# A nanobody against the loops of a DUF4326 domain-containing protein

The nanobody covers a surface of this DUF4326 domain-containing protein made mostly of loops, where tyrosines and a proline lie among charged side chains. Nothing here has been tested at the bench: the structures and all effects on binding are computed.

Target sequence: MNHPLVRNHKEEYDVYIGRPSRWGNPFSLKGMTRKESLACHKKWIDGLIEAPCGTKPPTRAEIRKALKGQRLGCYCRPKPCHGDYLAAIANEKRGLFA

Starting nanobody: QLQLVESGGGLVQPGGSLRLSCAASGFTSDDPVDAWVRQPHGKGLEYIATISDKWGKEWYSDSVKGRFTISRDNAKNTLYLQMNSLKPEDTAMYYCARLEIYEGGEPREYKGQGTQVTVSS

This is the structural model for those sequences.
């Protein structure tokens, strides 16, 4: 399911989330499927695996600070995009005072 | 032949400034996304600044925000990084990177060979 704040880069966006940015998915499609790449990205964000280039994942706090409420631009849409997980983290409800 | 060539690195004292340049040649995209990325010796890559001109968007990591400025001169096809108030922890190899989106093809990411910045203790 595509998150409504994740859009193709040809539409106006607030934050670019593809490579080469802090928010990019380091698990390229060279040698893996899109499904596999997205699964690796989620595990990487969760701290379960390391990226091939040694880059550290953004923390959940960084993701919330930078991306909450922001329109996220990628080159993948309308195909499934790592931005869906980032947007879900950034816009997760945090309790009664949020 | 598509190339990104970094220059302007060197040895500088803490508190000093440097301006890095990245000359791009052979690229024809009308919507490039450019970035500066650094790698301290023996450590992973750190994305420090990104620029996308189409929507007027710049991003900086917290480690450099307020000290570094990314800019692009489209007439010269050159990306810049102005680095002020340099600290020893800024010591790293600095790379420029560009994403090119081709009609009918997958996007392609390019990275230069790097320029060394050393901030002496």
């Amino acid at each position: 399911m595509n998150h409504p704040l994740v859009r193709n880069h040809k539409e106006e966006y607030d934050v670019y989330i593809g490579r080469p940015s802090r928010w990019g998915n380091p698990f390229s499609l060279k040698g893996m499927t899109r499904k596999e790449s997205l699964a690796c990205h989620k595990k990487w964000i969760d701290g379960l695996i390391e990226a091939p280039c040694g880059t550290k994942p953004p923390t959940r706090a960084e993701i919330r600070k930078a991306l909450k409420g922001q329109r996220l631009g990628c080159y993948c849409r309308p195909k499934p995009c790592h931005g869906d997980y980032l947007a879900a983290i950034a816009n997760e409800k945090r309790g009664l005072f949020a | 032949q598509l190339q990104l060539v970094e220059s302007g690195g060197g040895l500088v004292q803490p508190g000093g400034s440097l301006r890095l340049s990245c000359a791009a040649s052979g690229f024809t995209s009308d919507d490039p996304v450019d970035a500066w990325v650094r790698q301290p010796h023996g450590k992973g890559l750190e994305y420090i600044a990104t620029i996308s001109d189409k929507w007027g968007k710049e991003w900086y990591s917290d480690s450099v925000k307020g000290r570094f400025t990314i800019s692009r001169d489209n007439a010269k096809n050159t990306l810049y990084l102005q680095m002020n108030s340099l600290k020893p922890e800024d010591t790293a190899m600095y790379y420029c990177a560009r994403l090119e989106i081709y009609e009918g093809g997958e996007p392609r990411e390019y990275k230069g060979q790097g320029t060394q910045v050393t901030v002496s203790s």

Numbering is sequential along each chain, with no antibody scheme. At the outset, the binder's CDR2 lies along target H9 to D14, its framework covers target P20 to R22, and its CDR3 reaches target R19 and Y75. Each step is compared with the parent, the best design so far.

## CDR2 and the neighbouring framework

The first step, S52L in CDR2, leaves the ranking about where it was. Serine hydrogen-bonds to target Y13, whereas leucine rests against target Y13 and Y16, and binder W55 loses its bond to the target H9 backbone. The added nonpolar contact may offset the polar losses. The parent stays.

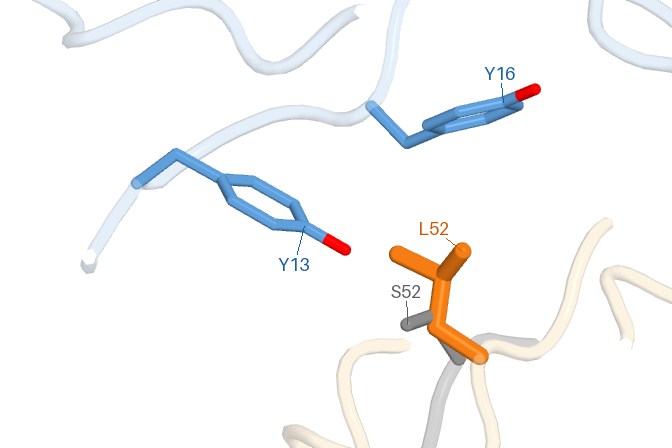
Binder S52L beside target Y13 and Y16, with the old side chain gray, the new one orange and target residues blue. Only one of the repeated predictions is pictured each time, with dashes for its possible hydrogen bonds; the discussion ignores those that don't recur across predictions.

Together, A35P and W55Y rank far lower. In the parent, framework A35 touches target P20 and W55 lies across target E11 to Y13, but the variant cannot be placed reliably. Proline may distort the framework strand, though this pair cannot assign blame.

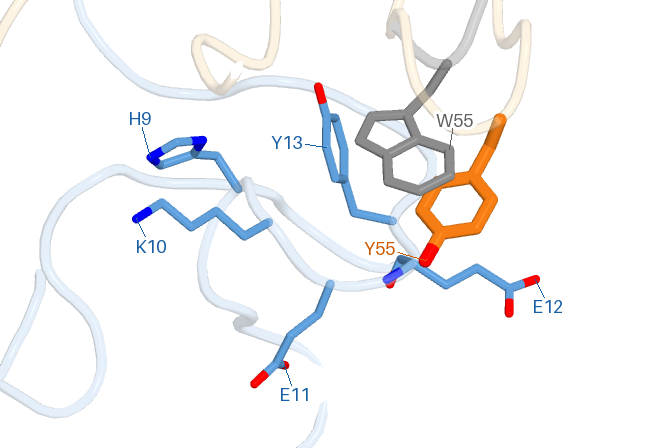
Binder W55Y with target H9 to Y13.

Pairing W55H with K57H makes little predicted difference. H55 keeps none of tryptophan's steady contacts, and H57 retains lysine's contact with target Y13 but not D14. The thinner interface does not explain the unchanged rank, and neither histidine is kept.

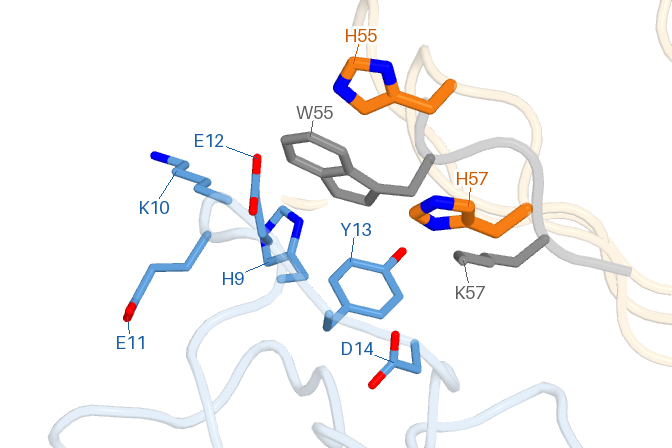
Binder W55H and K57H with target H9 to D14.

## Around target H9 and Y75

I101V, in CDR3, ranks level with the parent. Isoleucine spans target H9 and Y75, while the shorter valine reaches only H9. That contact with Y75 seems dispensable here, but with no gain, isoleucine stays.

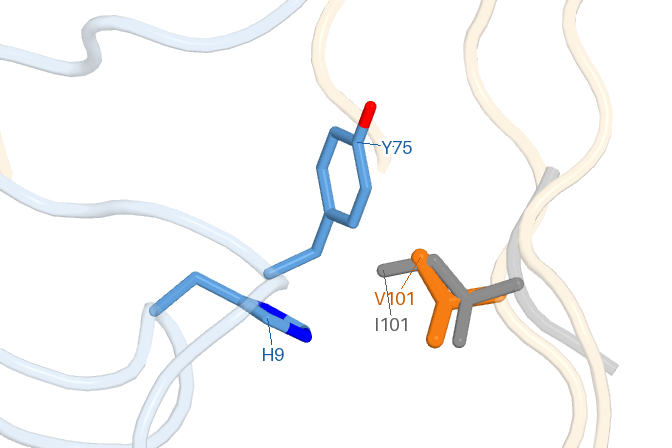
Binder I101V with target H9 and Y75.

Back in CDR2, W55P is predicted to leave binding much the same, and is not kept. Proline gives up tryptophan's hydrogen bond and broad contact, while binder K54 meets target Y13 and V33 meets target P20, perhaps compensating. This tolerance casts suspicion on A35P in the earlier pair.

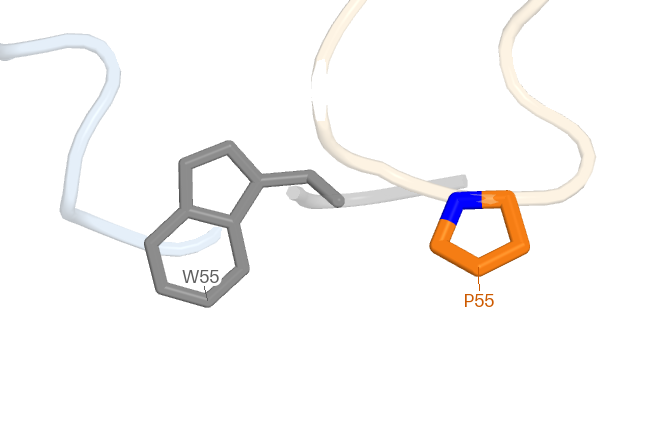
Binder W55P, with the old binder laid onto the new pose and no target residue close enough to draw.

E100D has no appreciable effect on rank. Neither acid makes a lasting target contact from this CDR3 position, and the charge is conserved. The parent carries on.

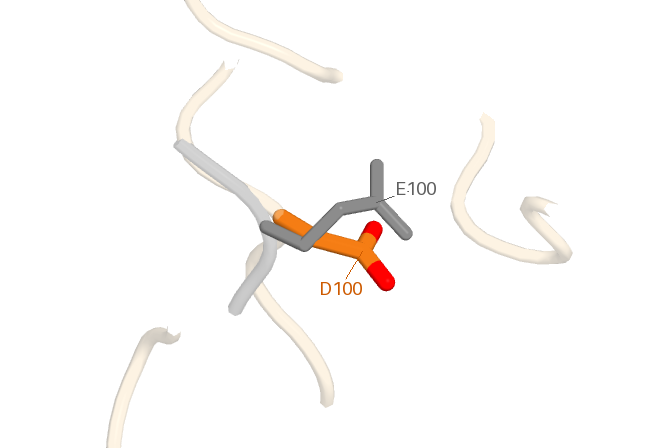
Binder E100D, with no target residue close enough to draw.

With I101M, the design performs like the parent in silico and does not replace it. Methionine, like valine, keeps target H9 and loses Y75, suggesting that this position accepts nonpolar side chains of several shapes.

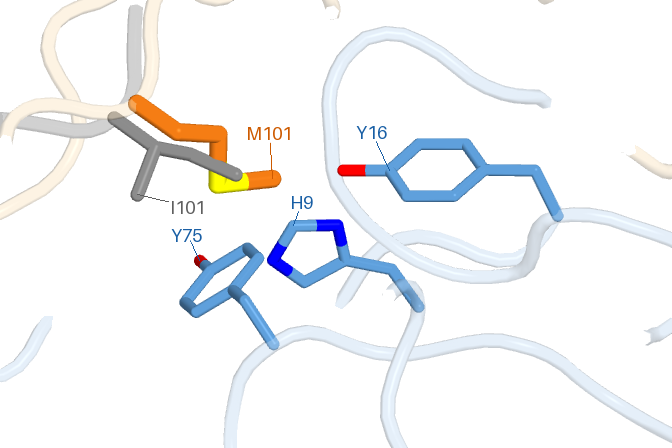
Binder I101M with target H9, Y16 and Y75.

L99W is predicted to weaken binding. This CDR3 leucine sits against target Y75, and the bulkier indole may not fit its space. The variant's placement is too uncertain to confirm that.

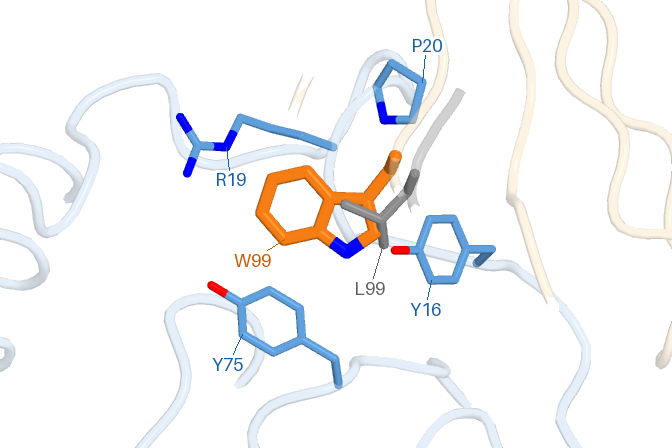
Binder L99W with target Y16, R19, P20 and Y75.

## The edge at target L29 and R19

E106W ranks about even with the parent and is set aside. Glutamate only grazes target L29, whereas tryptophan settles against it. Binder D31 and W55 lose their hydrogen bonds to target H9, however, which may cancel the hydrophobic gain.

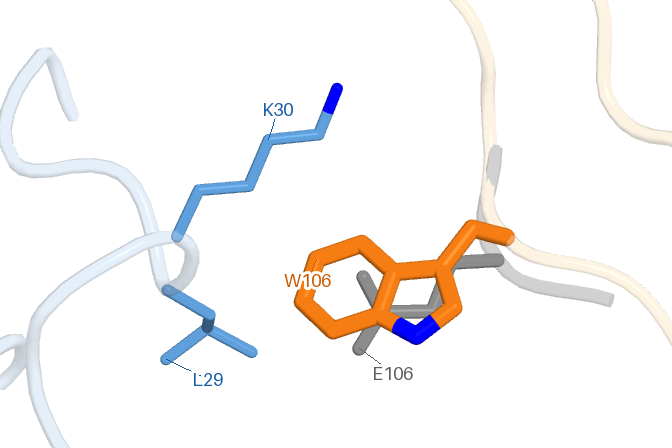
Binder E106W with target L29 and K30.

E109D, near the end of CDR3, outperforms the parent in silico and is carried forward. Both acids lie against target R19 and form a salt bridge with it. Elsewhere, binder V33 gains target P20 while W55 and K57 lose contacts. The shorter acid may hold the arginine with less conformational freedom to surrender, but the contacts alone do not explain the gain.

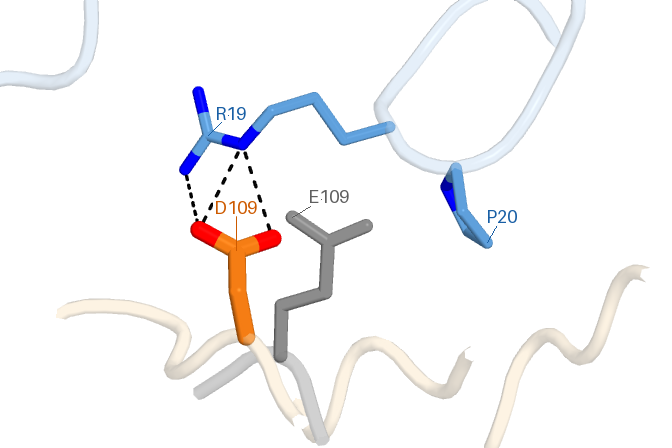
Binder E109D with target R19 and P20.

Adding T50N and P107E is predicted to strengthen binding greatly, and both enter the parent. Threonine rested on target S21, while asparagine only brushes P20 and S21. In CDR3, proline's contact with target Y75 gives way to a glutamate that touches target L29 and forms a salt bridge with R19. Binder W55 also regains its bond to the target H9 backbone. An arginine can engage several carboxylates, so E107 joining D109 is an attractive explanation, though neither substitution is tested alone.

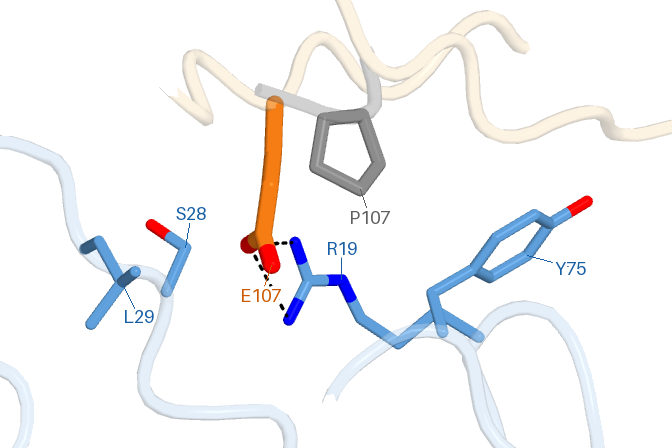
Binder P107E with target R19, S28, L29 and Y75.

## From the target H9 loop across to Y75

On this parent, W55P ranks lower. Tryptophan now hydrogen-bonds to the backbone of target H9 and E11 while covering E11 to Y13, and proline loses all of that. Binder K54 again meets target Y13. Since the same substitution was neutral earlier, tryptophan appears to matter more in this version of the interface.

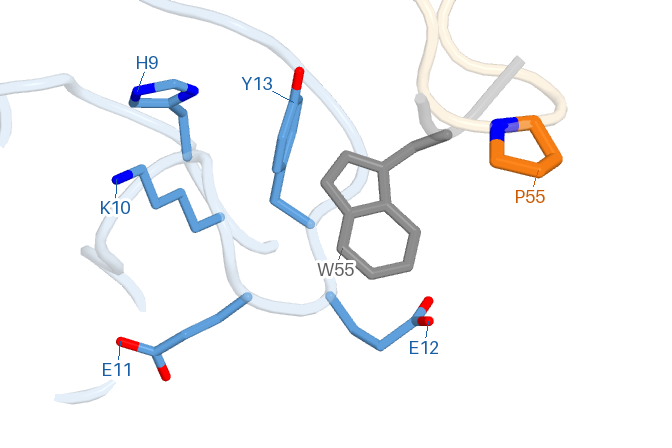
Binder W55P with target H9 to Y13.

L99F underperforms in silico. Leucine and phenylalanine both contact target R19 and Y75, so no lost partner explains the drop. Taken with L99W, it suggests that a branched aliphatic side chain fits here better than a rigid ring.

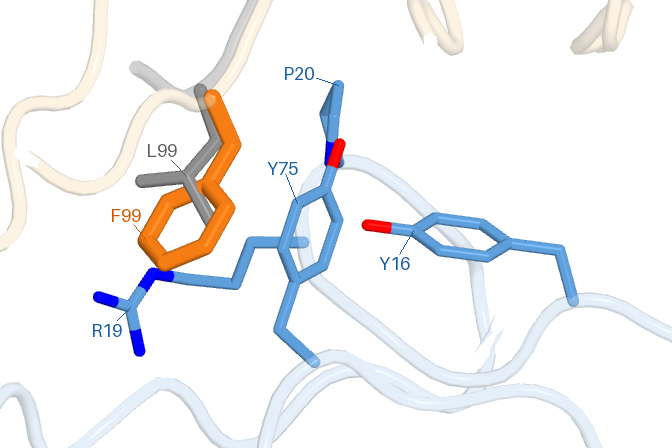
Binder L99F with target Y16, R19, P20 and Y75.

D34Y, in CDR1, ranks higher and joins the parent. Neither residue steadily touches the target, but nearby binder D31 now rests against target H9, hydrogen-bonds to it, and bonds through its own backbone to target Y75. Position 34 usually faces a nanobody's core, so replacing a buried charge with an aromatic ring may settle the loop.

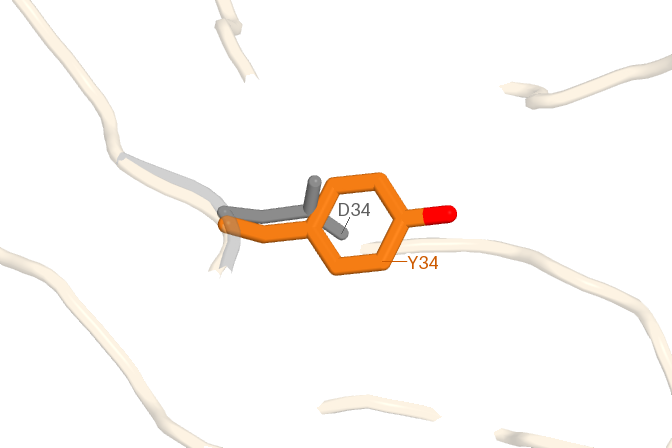
Binder D34Y, with no target residue close enough to draw.

## Around target Y13 and Y16

Tried on this parent, S52L ranks far lower. Leucine again trades the hydrogen bond to target Y13 for contact with Y13 and Y16. This time binder D31 loses its hold on target H9 and Y75, although binder N50 gains contacts with target P20 and S21. The extra bulk, tolerated at the start, may now shift the binder out of a closer fit.

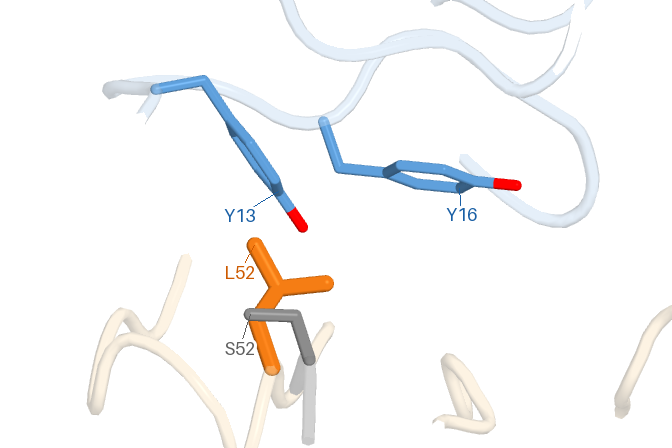
Binder S52L with target Y13 and Y16.

The combination of S52M and L99Y is predicted to weaken binding sharply. Methionine leans on target Y13 and Y16 without serine's hydrogen bond, while Y99 keeps leucine's partners, target R19 and Y75. Binder W55 loses target K10, and K57 loses target Y13 and D14. Both substitutions resemble earlier unfavorable ones, so either could contribute.

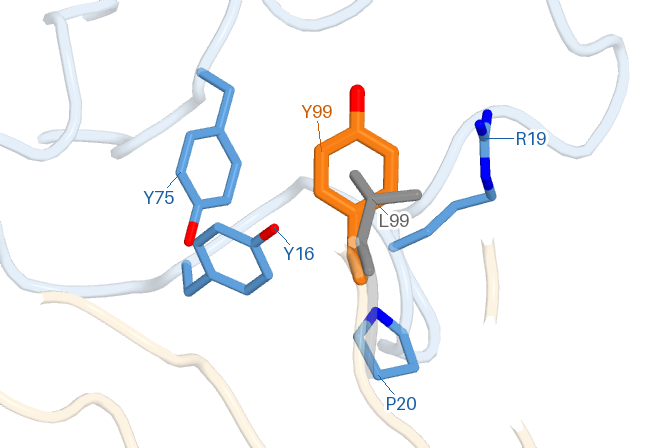
Binder L99Y with target Y16, R19, P20 and Y75.

K57A underperforms the parent in silico. Lysine lies along target Y13 and D14, which alanine scarcely reaches, and binder K54 loses its bond to the target K10 backbone. A long, positive side chain plausibly suits a ring beside an acid, although earlier variants shed these lysine contacts without ranking lower.

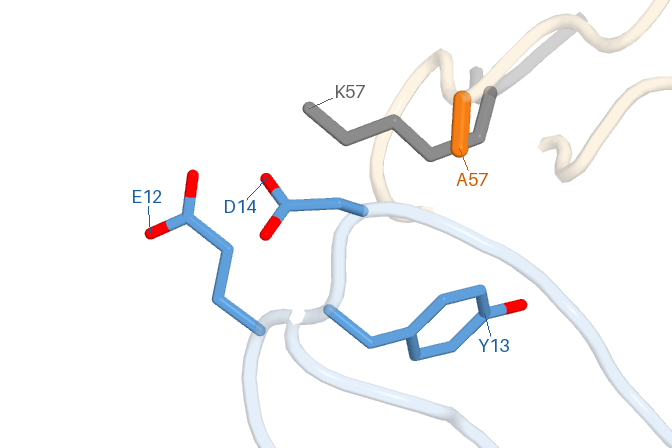
Binder K57A with target E12, Y13 and D14.

## The whole interface

The best design carries D34Y, T50N, P107E and E109D. It ranks far higher than the start, and its interface is modelled with confidence.

Final nanobody: QLQLVESGGGLVQPGGSLRLSCAASGFTSDDPVYAWVRQPHGKGLEYIANISDKWGKEWYSDSVKGRFTISRDNAKNTLYLQMNSLKPEDTAMYYCARLEIYEGGEERDYKGQGTQVTVSS

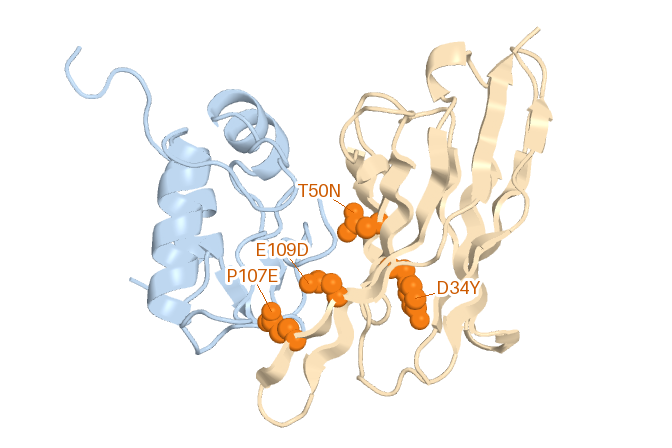
The final complex, with the target pale blue, the binder pale orange and side chains that differ from the start as orange spheres.

The predictions favor a binder that meets target R19 with acids: aspartate at binder 109 and glutamate at 107, the latter tested only alongside N50. Next to them, binder 99 does best as leucine against target R19 and Y75. Tyrosine is preferred to aspartate at binder 34, probably because it supports CDR1 from behind.

Along target H9 to D14, the favored binder residues are a small hydrogen-bonding serine at 52, a broad tryptophan at 55 that bonds to the target backbone, and a long lysine at 57. These preferences show only in the higher-ranked parents, so tolerance in an early design is a poor guide to a later one. Binder A35, Y47, W59 and A97 cover target P20 to R22, though their alternatives are largely unexplored, and positions 100, 101 and 106 accept the changes tried on the starting design.

The predictions argue against aromatic rings at binder 99, bulky nonpolar residues at 52, stripping away the large side chains at 55 or 57 and, less certainly, proline at 35.